The target is a bacterial mycobilin-producing heme oxygenase.

Target sequence: MIVVHTRLPIKEEFQEQFLKHLQKRSHDELSAMEGFEGISILKPLTVPHMLPNNTFVIETKWKDLESFLGYTRSEAFKKSHENLPPQEWFAGAASVEVFEA

Starting antibody Fv, with heavy and light chains each numbered sequentially: VH: DVQLQESGPSLVKPSQTLSLTCSVTGDSFIFDNWSWIRKFPGNRLEYMGYVFFGNLAVYNPSLKSRISITRDTSKNQYYLDLNSVTTEDTATYYCANGILDYWGQGTLVTVSA VL: DIVLTQSPATLSVTPGNSVSLSCRASQSVRKNLHWYQQKSHESPRLLIKYASTLESGIPSRFRGRGRGTRFRLSINSVETEDFGMYFCQQDKSSTITFGGGTKLEIK

Computed backbone of the complex, before any changes:
């Protein structure tokens, strides 16, 4: 199983708007992708005695790497990126991490 | 809608690095993926690879030792570097988006002494 | 690698007649097969995506069909602007490949 974390650092003043933006998105086209196994939105949490955290994580789970890479080439991927939040909301560069589980 | 335009040298000497730029306008650059494709004399198309967000690229295995595809989000540009070129790398080079529905006009690169 | 074999290599047709172009994959690509037209000195133009879906702005005389390993592109009543190269392409695998092309030329 492949787990993908899309890391989105968001400025504190925009985090509530960004969460609402993510919650409004339909996942129907993503759920139809071959090898798709699940999605979770991970909201940053400030924990006492830990460094501050401003990063949302969109976690997707895939049967294998080819399934995830197939998604990145799909119309579903293109459509999910057509209504992006303003660049000014971001506290840093978006990044992607890929794990085997 | 997306517009793509290739730029770079039209002539490269053997053993040098071929470096091309694709400038992207129109839609958001950040979360899409961006491709390079080439057409050889004789109309054979070869998919070279793509880059997507998070500094990840996927390359055609036949080119993996010589190719680098990178992006600069601040400029809405992405780049092709092809090392150690030979005359067999003479082709028209295209940039395109991830689902290949928008293509640049193409740029002919000749590799010759 | 998934090899796409297009046939015929060249197809001569009189305008007004209909043609059918073949693309065969060495292994199943399901519906992940796309068709492109390329005229002289132009960039490739997407015609058909996912085997059978007509791209916006493409004339309805173009039709794609197939799934798995066998695919066809049909052109009803060929027009003079239709002459050129036609390529199939698969993206089922991360090693994306194109077919060798079919040249459609005037008879």
């Amino acid at each position: 199983m492949i787990v993908v974390h899309t890391r989105l650092p968001i400025k504190e003043e925009f985090q509530e708007q960004f969460l609402k933006h993510l919650q409004k998105r339909s996942h129907d086209e993503l759920s139809a992708m071959e090898g798709f196994e699940g999605i979770s939105i991970l909201k940053p949490l400030t924990v006492p005695h830990m460094l501050p955290n401003n990063t949302f994580v969109i976690e997707t789970k895939w049967k294998d790497l080819e399934s995830f890479l197939g998604y990145t080439r799909s119309e579903a991927f293109k459509k999910s990126h057509e209504n992006l939040p303003p660049q000014e909301w971001f506290a840093g560069a978006a990044s992607v991490e890929v794990f085997e589980a | 809608d997306v517009q793509l335009q290739e730029s770079g040298p039209s002539l490269v000497k053997p053993s040098q690095t071929l470096s091309l730029t694709c400038s992207v306008t129109g839609d958001s650059f950040i979360f899409d993926n961006w491709s390079w494709i080439r057409k050889f004399p004789g109309n054979r198309l070869e998919y070279m690879g793509y880059v997507f967000f998070g500094n990840l690229a996927v390359y055609n295995p036949s080119l993996k030792s010589r190719i680098s595809i990178t992006r600069d989000t601040s400029k809405n540009q992405y780049y092709l570097d092809l090392n150690s070129v030979t005359t067999e790398d003479t082709a028209t080079y295209y940039c395109a988006n991830g689902i290949l529905d928008y293509w640049g006009q193409g740029t002919l690169v000749t590799v010759s002494a | 690698d998934i090899v796409l074999t297009q046939s015929p290599a060249t197809l001569s047709v009189t305008p007004g007649n209909s043609v059918s172009l073949s693309c065969r994959a060495s292994q199943s690509v399901r519906k992940n097969l796309h068709w492109y037209q390329q005229k002289s000195h132009e960039s490739p133009r997407l015609l058909i995506k996912y085997a059978s879906t007509l791209e916006s702005g493409i004339p309805s005389r173009f039709r794609g069909r197939g799934r798995g390993t066998r695919f066809r592109l049909s052109i009803n009543s060929v027009e003079t602007e239709d002459f050129g190269m036609y390529f199939c392409q698969q993206d089922k695998s991360s090693t994306i490949t194109f077919g060798g092309g079919t040249k459609l030329e005037i008879k």

Every structure and every verdict on binding here comes from prediction, and none from measurement.

The first step, heavy F31M + heavy F52G + light S94G, is predicted to diminish binding sharply. In the starting design, heavy F31 in CDR-H1 rests against target L8, H81, L84 and A94, heavy F52 in CDR-H2 meets target F68 and T72, and light S94 in CDR-L3 hydrogen-bonds to target E66. The variant cannot be placed on the target with confidence. Losing two rings and a hydroxyl at once may remove too much support, so the starting design remains the baseline.

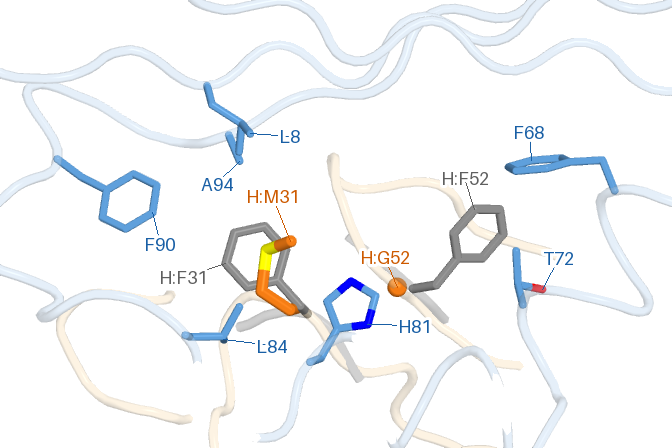
Heavy F31M + heavy F52G near target F68, T72, H81 and L84, with old side chains in gray, new ones in orange and target residues in blue. These views use one predicted model apiece and draw its polar contacts as dashes; the text goes by what most predictions agree on, which may be fewer bonds.

Heavy F52L, made on its own, outperforms the starting design in silico. The leucine keeps the contact with target T72 and trades target F68 for F77, while heavy F31 loses touch with target A94. A smaller, branched hydrophobic side chain plausibly fits this helical surface better than a flat ring. Heavy L52 joins the baseline.

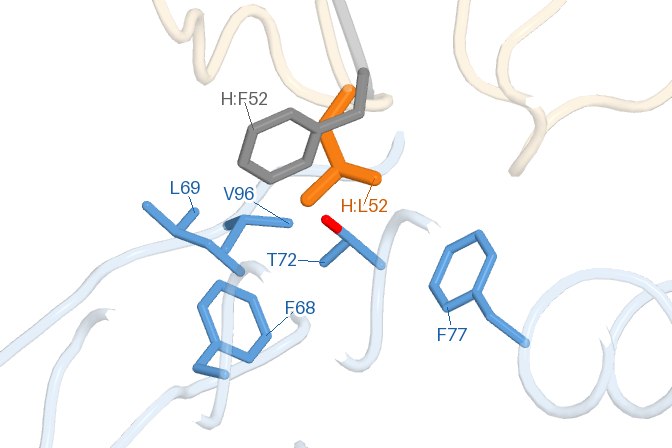
Heavy F52L beside target F68, T72 and F77.

Next, heavy I30R + light K92R is predicted to boost binding. Heavy I30 in CDR-H1 has no lasting contact, whereas arginine lies against target L84 and Q87 and hydrogen-bonds to Q87 and the backbone of P85. In CDR-L3, light K92 only grazes target R73 in the baseline, and its replacement forms a salt bridge with target E34. Arginine's reach and multiple hydrogen-bond donors could help at either site, so the credit cannot be divided. Both changes carry forward.

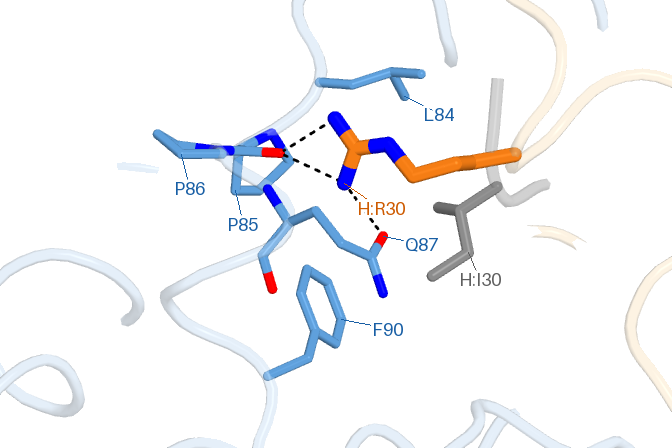
Heavy I30R beside target L84, P85 and Q87.

With heavy V58H + light S93A, the design underperforms in silico. Heavy 58 in CDR-H2 still touches target L69, and light 93 in CDR-L3 keeps its backbone hydrogen bond to target R73. The only loss is elsewhere, the bond from heavy R30 to target Q87. Polar histidine may suit a leucine neighbor less well than valine does, but the contacts offer little explanation.

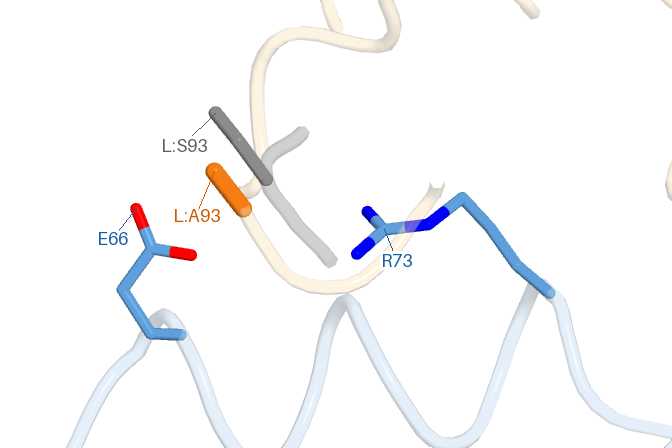
Light S93A near target E66 and R73.

Three changes in CDR-H2, heavy Y50K + heavy L52Y + heavy N55T, are predicted to diminish binding. Heavy K50 keeps the hydrogen bond to target T72 but gives up the tyrosine's packing against target R73. Heavy Y52 exchanges target F77 for L69 and adds a bond to T72, while heavy 55 still bonds to the backbone of target V96. A positive charge near target R73, or the return of a ring at heavy 52, may outweigh the added bond.

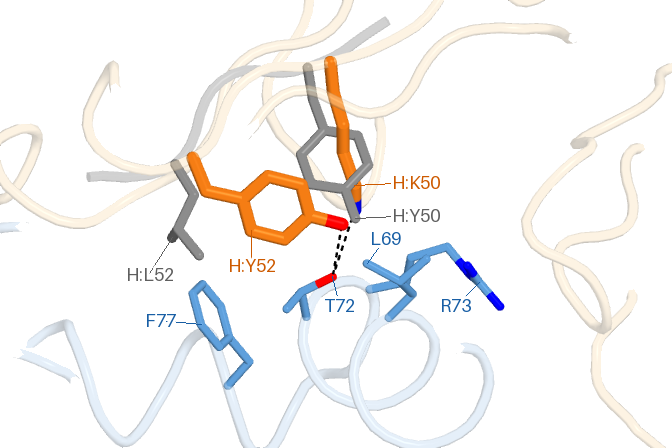
Heavy L52Y + heavy Y50K near target L69, T72, R73 and F77.

Light R30K in CDR-L1 leaves predicted binding about level. Lysine forms a salt bridge with target E34 just as arginine does, suggesting that either positive side chain serves here. The baseline keeps its arginine.

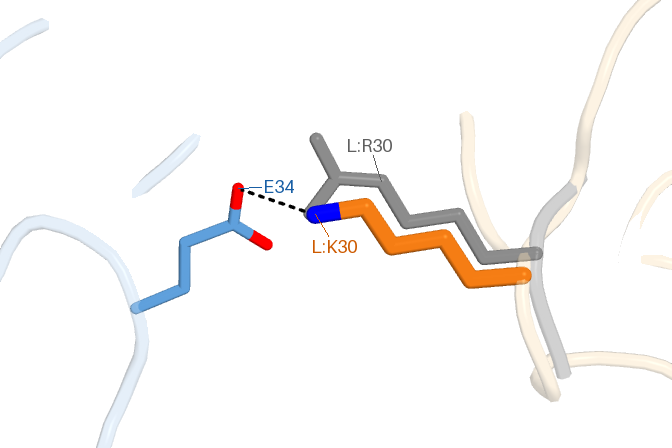
Light R30K beside target E34.

The combination heavy F31L + light R92Y + light S93D underperforms the baseline in silico. Heavy L31 preserves the contacts with target H81 and L84, and light D93 preserves the backbone bond to target R73. Light Y92 also bonds to R73 through its backbone, but the salt bridge to target E34 is gone, as is the bond from heavy R30 to target Q87. Removing a positive charge and adding a negative one next door probably sits poorly with the target's nearby glutamates.

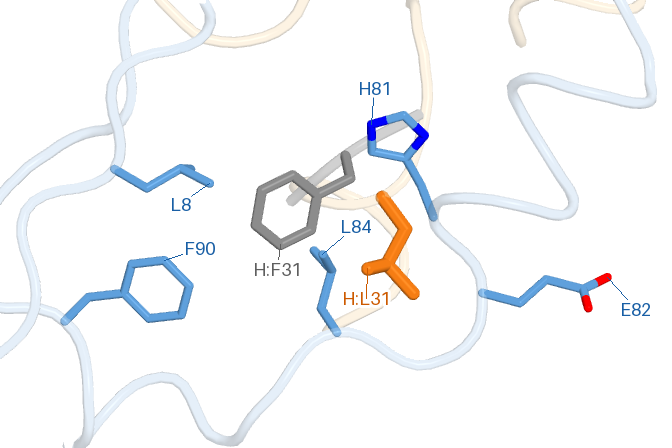
Heavy F31L near target H81 and L84.

For heavy F31W + heavy N55G, the prediction is essentially unchanged. Tryptophan spreads beyond target H81 and L84 to L8, F90 and A94. Heavy G55 loses the bond to the backbone of target V96, although heavy G54 picks one up, and heavy R71 bonds to the backbone of target A94. Gains and losses may cancel, and the broader footprint earns no place in the baseline.

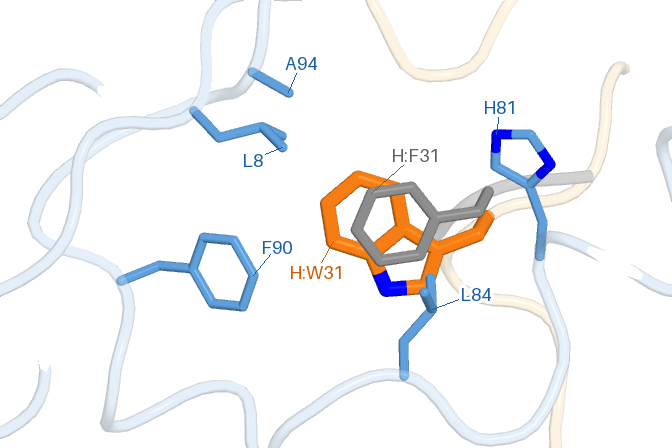
Heavy F31W among target L8, H81, L84, F90 and A94.

Heavy F31Y + heavy I99L performs on a par with the baseline in silico. Tyrosine covers target H81 and L84 as phenylalanine does. In CDR-H3, heavy L99 adds target K78 to the existing contact with E75, while heavy L52 slips off target F77. Both changes largely preserve side-chain character, which fits the outcome, and neither is adopted here.

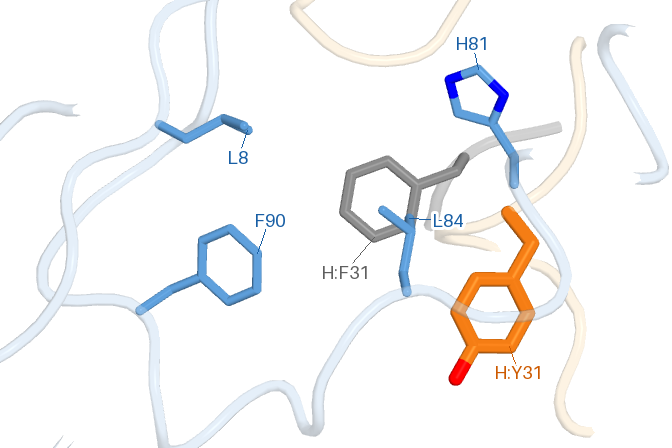
Heavy F31Y near target H81 and L84.

Predicted binding also holds steady with heavy N33T in CDR-H1. Threonine, like asparagine, hydrogen-bonds to the backbone of target T72, so a small polar side chain seems sufficient. Elsewhere, heavy F31 gains target L8 and A94, heavy Y50 bonds to the backbone of target L69, and heavy R30 releases target Q87. The baseline stands.

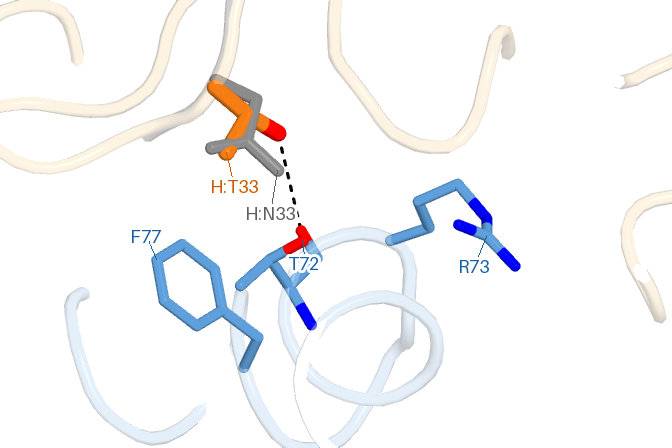
Heavy N33T near target T72, R73 and F77.

Heavy F31N neither boosts nor diminishes predicted binding. Asparagine stays against target H81 and touches E82 in place of L84. Because this change comes alone, it shows that heavy 31 can do without an aromatic ring, perhaps because the surface it faces is partly polar. The baseline retains phenylalanine.

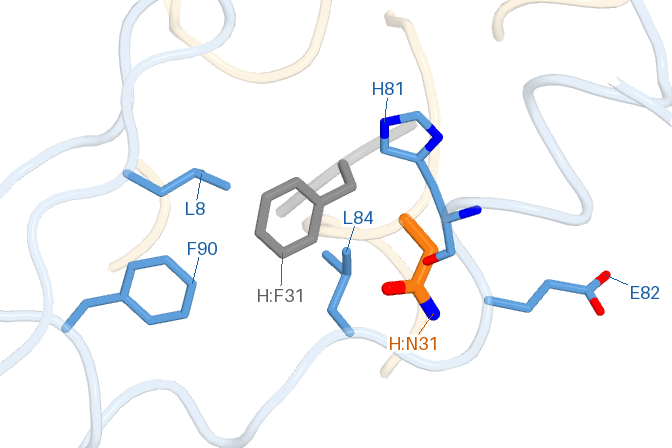
Heavy F31N near target H81, E82 and L84.

The step heavy F31L + heavy F53P + light S94P is predicted to diminish binding. Heavy L31 keeps its partners and adds a backbone bond to target H81. In CDR-H2, heavy P53 leaves H81 and lies along target A94, S95 and V96, with a backbone bond to V96. Light P94 still touches target E66 but loses both hydrogen bonds to it, along with the contact to target L69. Proline has neither a hydroxyl nor a backbone NH to donate, a plausible cost, though the lost ring at heavy 53 may matter too.

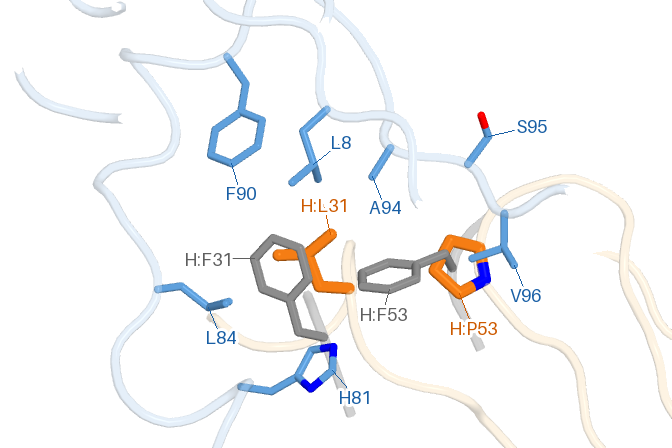
Heavy F31L + heavy F53P near target H81, L84, A94 and V96.

In silico, heavy Y50V + light Y50L + light S94H matches the baseline without displacing it. Heavy V50 lets go of target T72 and R73, and light L50 in CDR-L2 lets go of target E75. Light H94 retains both bonds to target E66 and the contact with L69, and now packs against E66 as well. Either the tyrosines contribute less than their contacts suggest, or the histidine compensates.

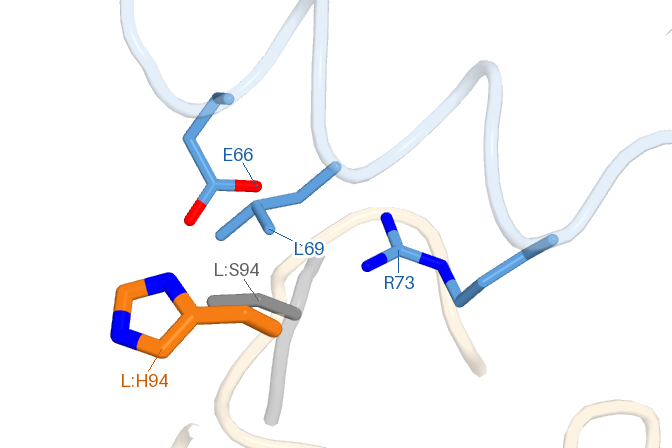
Light S94H beside target E66, L69 and R73.

Heavy D27Q + heavy R30S + heavy N55L underperforms in silico. Heavy 27 has no steady partner in either form. Heavy S30 merely brushes target Q87, giving up the arginine's packing and hydrogen bonds around target L84, P85 and Q87. Heavy L55 touches target S95 but no longer bonds to the backbone of V96. Since heavy N55G is tolerated in an earlier combination, the shortened side chain at heavy 30 is the likelier cause.

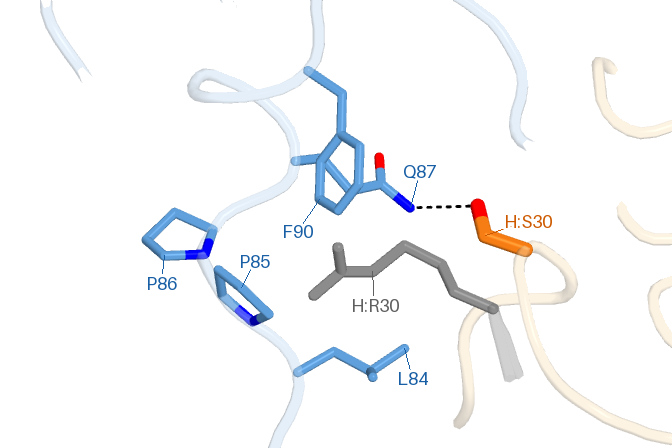
Heavy R30S near target L84, P85 and Q87.

Binding is predicted to diminish with light Y50F + light S94G. Light F50 loses target E75, while light G94 keeps only its backbone bond to target E66, dropping the side-chain bond and the contact with target L69. The E75 contact also disappears with light Y50L, in a step with no net penalty. That points toward light 94, where serine and histidine can offer the glutamate a side-chain hydrogen bond and glycine cannot.

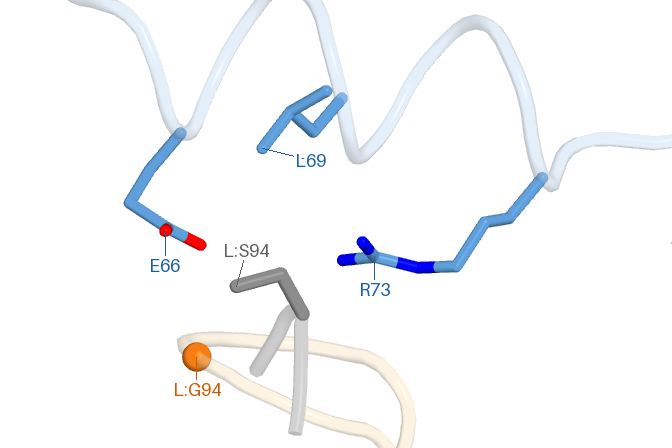
Light S94G near target E66, L69 and R73.

Heavy G98V + heavy I99L + light I96Q outperforms the baseline in silico. In CDR-H3, valine packs against target R73 where glycine has no steady contact, and heavy 99 shifts from target E75 to S74. Light 96 in CDR-L3, which as isoleucine rests on R73, now hardly reaches it. Heavy N33 gains target F77 as heavy L52 loses it, heavy Y50 bonds to the backbone of target L69, and heavy R30 releases target Q87. Valine may fill a gap beside the target arginine, but no variant isolates its effect. All three changes enter the baseline.

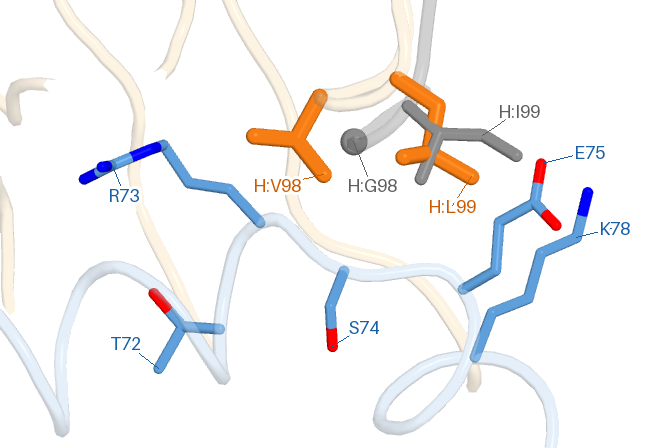
Heavy I99L + heavy G98V beside target R73, S74 and E75.

Against this baseline, light R30F + light Y50W + light D91Q is predicted to diminish binding. Light F30 cannot form the salt bridge to target E34, and light W50 only skims target E75. Light Q91 in CDR-L3 keeps the backbone bond to target R73 but removes a negative charge near it. Given that lysine works at light 30, losing the positive charge there is a reasonable suspect.

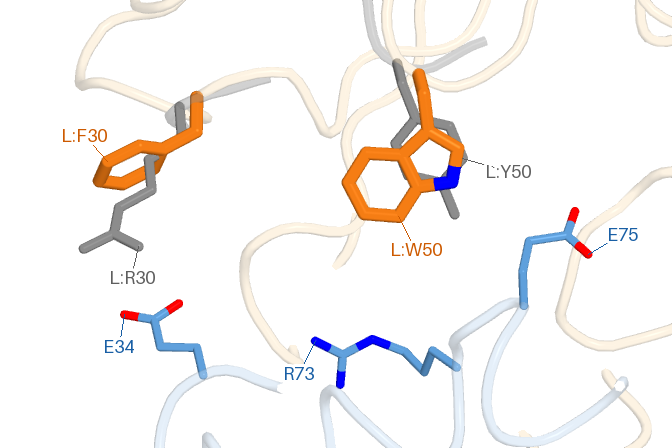
Light Y50W + light R30F near target E34, R73 and E75.

The variant heavy V58L + heavy L99I + light S93R underperforms in silico. Heavy 58 still meets target L69, heavy 99 still meets target S74, and light 93 remains only loosely in touch with target E66 and R73. Light S94 and light Q96 gain contacts with R73, while heavy Y50 loses its bond to the backbone of target L69. These shifts do not clearly explain the outcome, though an arginine close to target R73 could be repulsive.

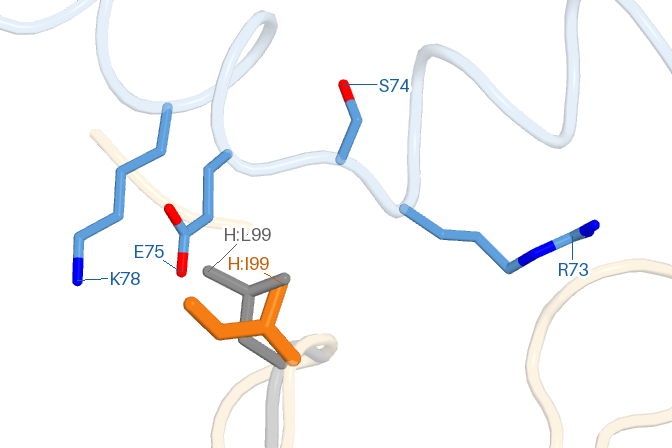
Heavy L99I near target R73, S74 and E75.

The best design overall carries heavy I30R + heavy F52L + heavy G98V + heavy I99L + light K92R + light I96Q. It far outperforms the starting design in silico, and its interface is modelled with confidence.

Final sequence: VH: DVQLQESGPSLVKPSQTLSLTCSVTGDSFRFDNWSWIRKFPGNRLEYMGYVLFGNLAVYNPSLKSRISITRDTSKNQYYLDLNSVTTEDTATYYCANVLLDYWGQGTLVTVSA VL: DIVLTQSPATLSVTPGNSVSLSCRASQSVRKNLHWYQQKSHESPRLLIKYASTLESGIPSRFRGRGRGTRFRLSINSVETEDFGMYFCQQDRSSTQTFGGGTKLEIK

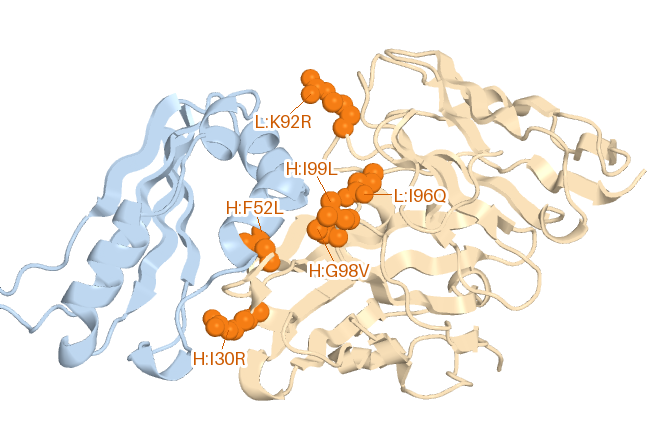
The whole final complex, with the target in pale blue, the binder in pale orange and side chains that differ from the start as orange spheres.

The predictions favor a binder centered on target T72 and R73. Leucine at heavy 52, the only gain traced to a single change, packs against T72, and a small polar residue at heavy 33 bonds to its backbone. Around R73 and neighboring S74, the favored arrangement has valine at heavy 98 and leucine at heavy 99, accompanied by glutamine at light 96, with backbone bonds from light 91 and 92.

Farther out, the predictions favor positive side chains facing target E34, namely arginine or lysine at light 30 and arginine at light 92, and a hydrogen-bonding serine or histidine at light 94 facing target E66. Arginine at heavy 30 reaches target L84 and P85. Framework light K49 pairs with target E75, heavy F53 covers target T6, F77, A94 and V96, and heavy V58 meets target L69, though none of these is tested alone. Heavy 31 is comparatively forgiving.

The predictions disfavor combinations that remove the charges facing target E34, shorten heavy R30, put glycine or proline at light 94, enlarge heavy V58 or bring a new positive charge toward target R73. These warnings all come from grouped changes, so each marks a suspect rather than an established cause.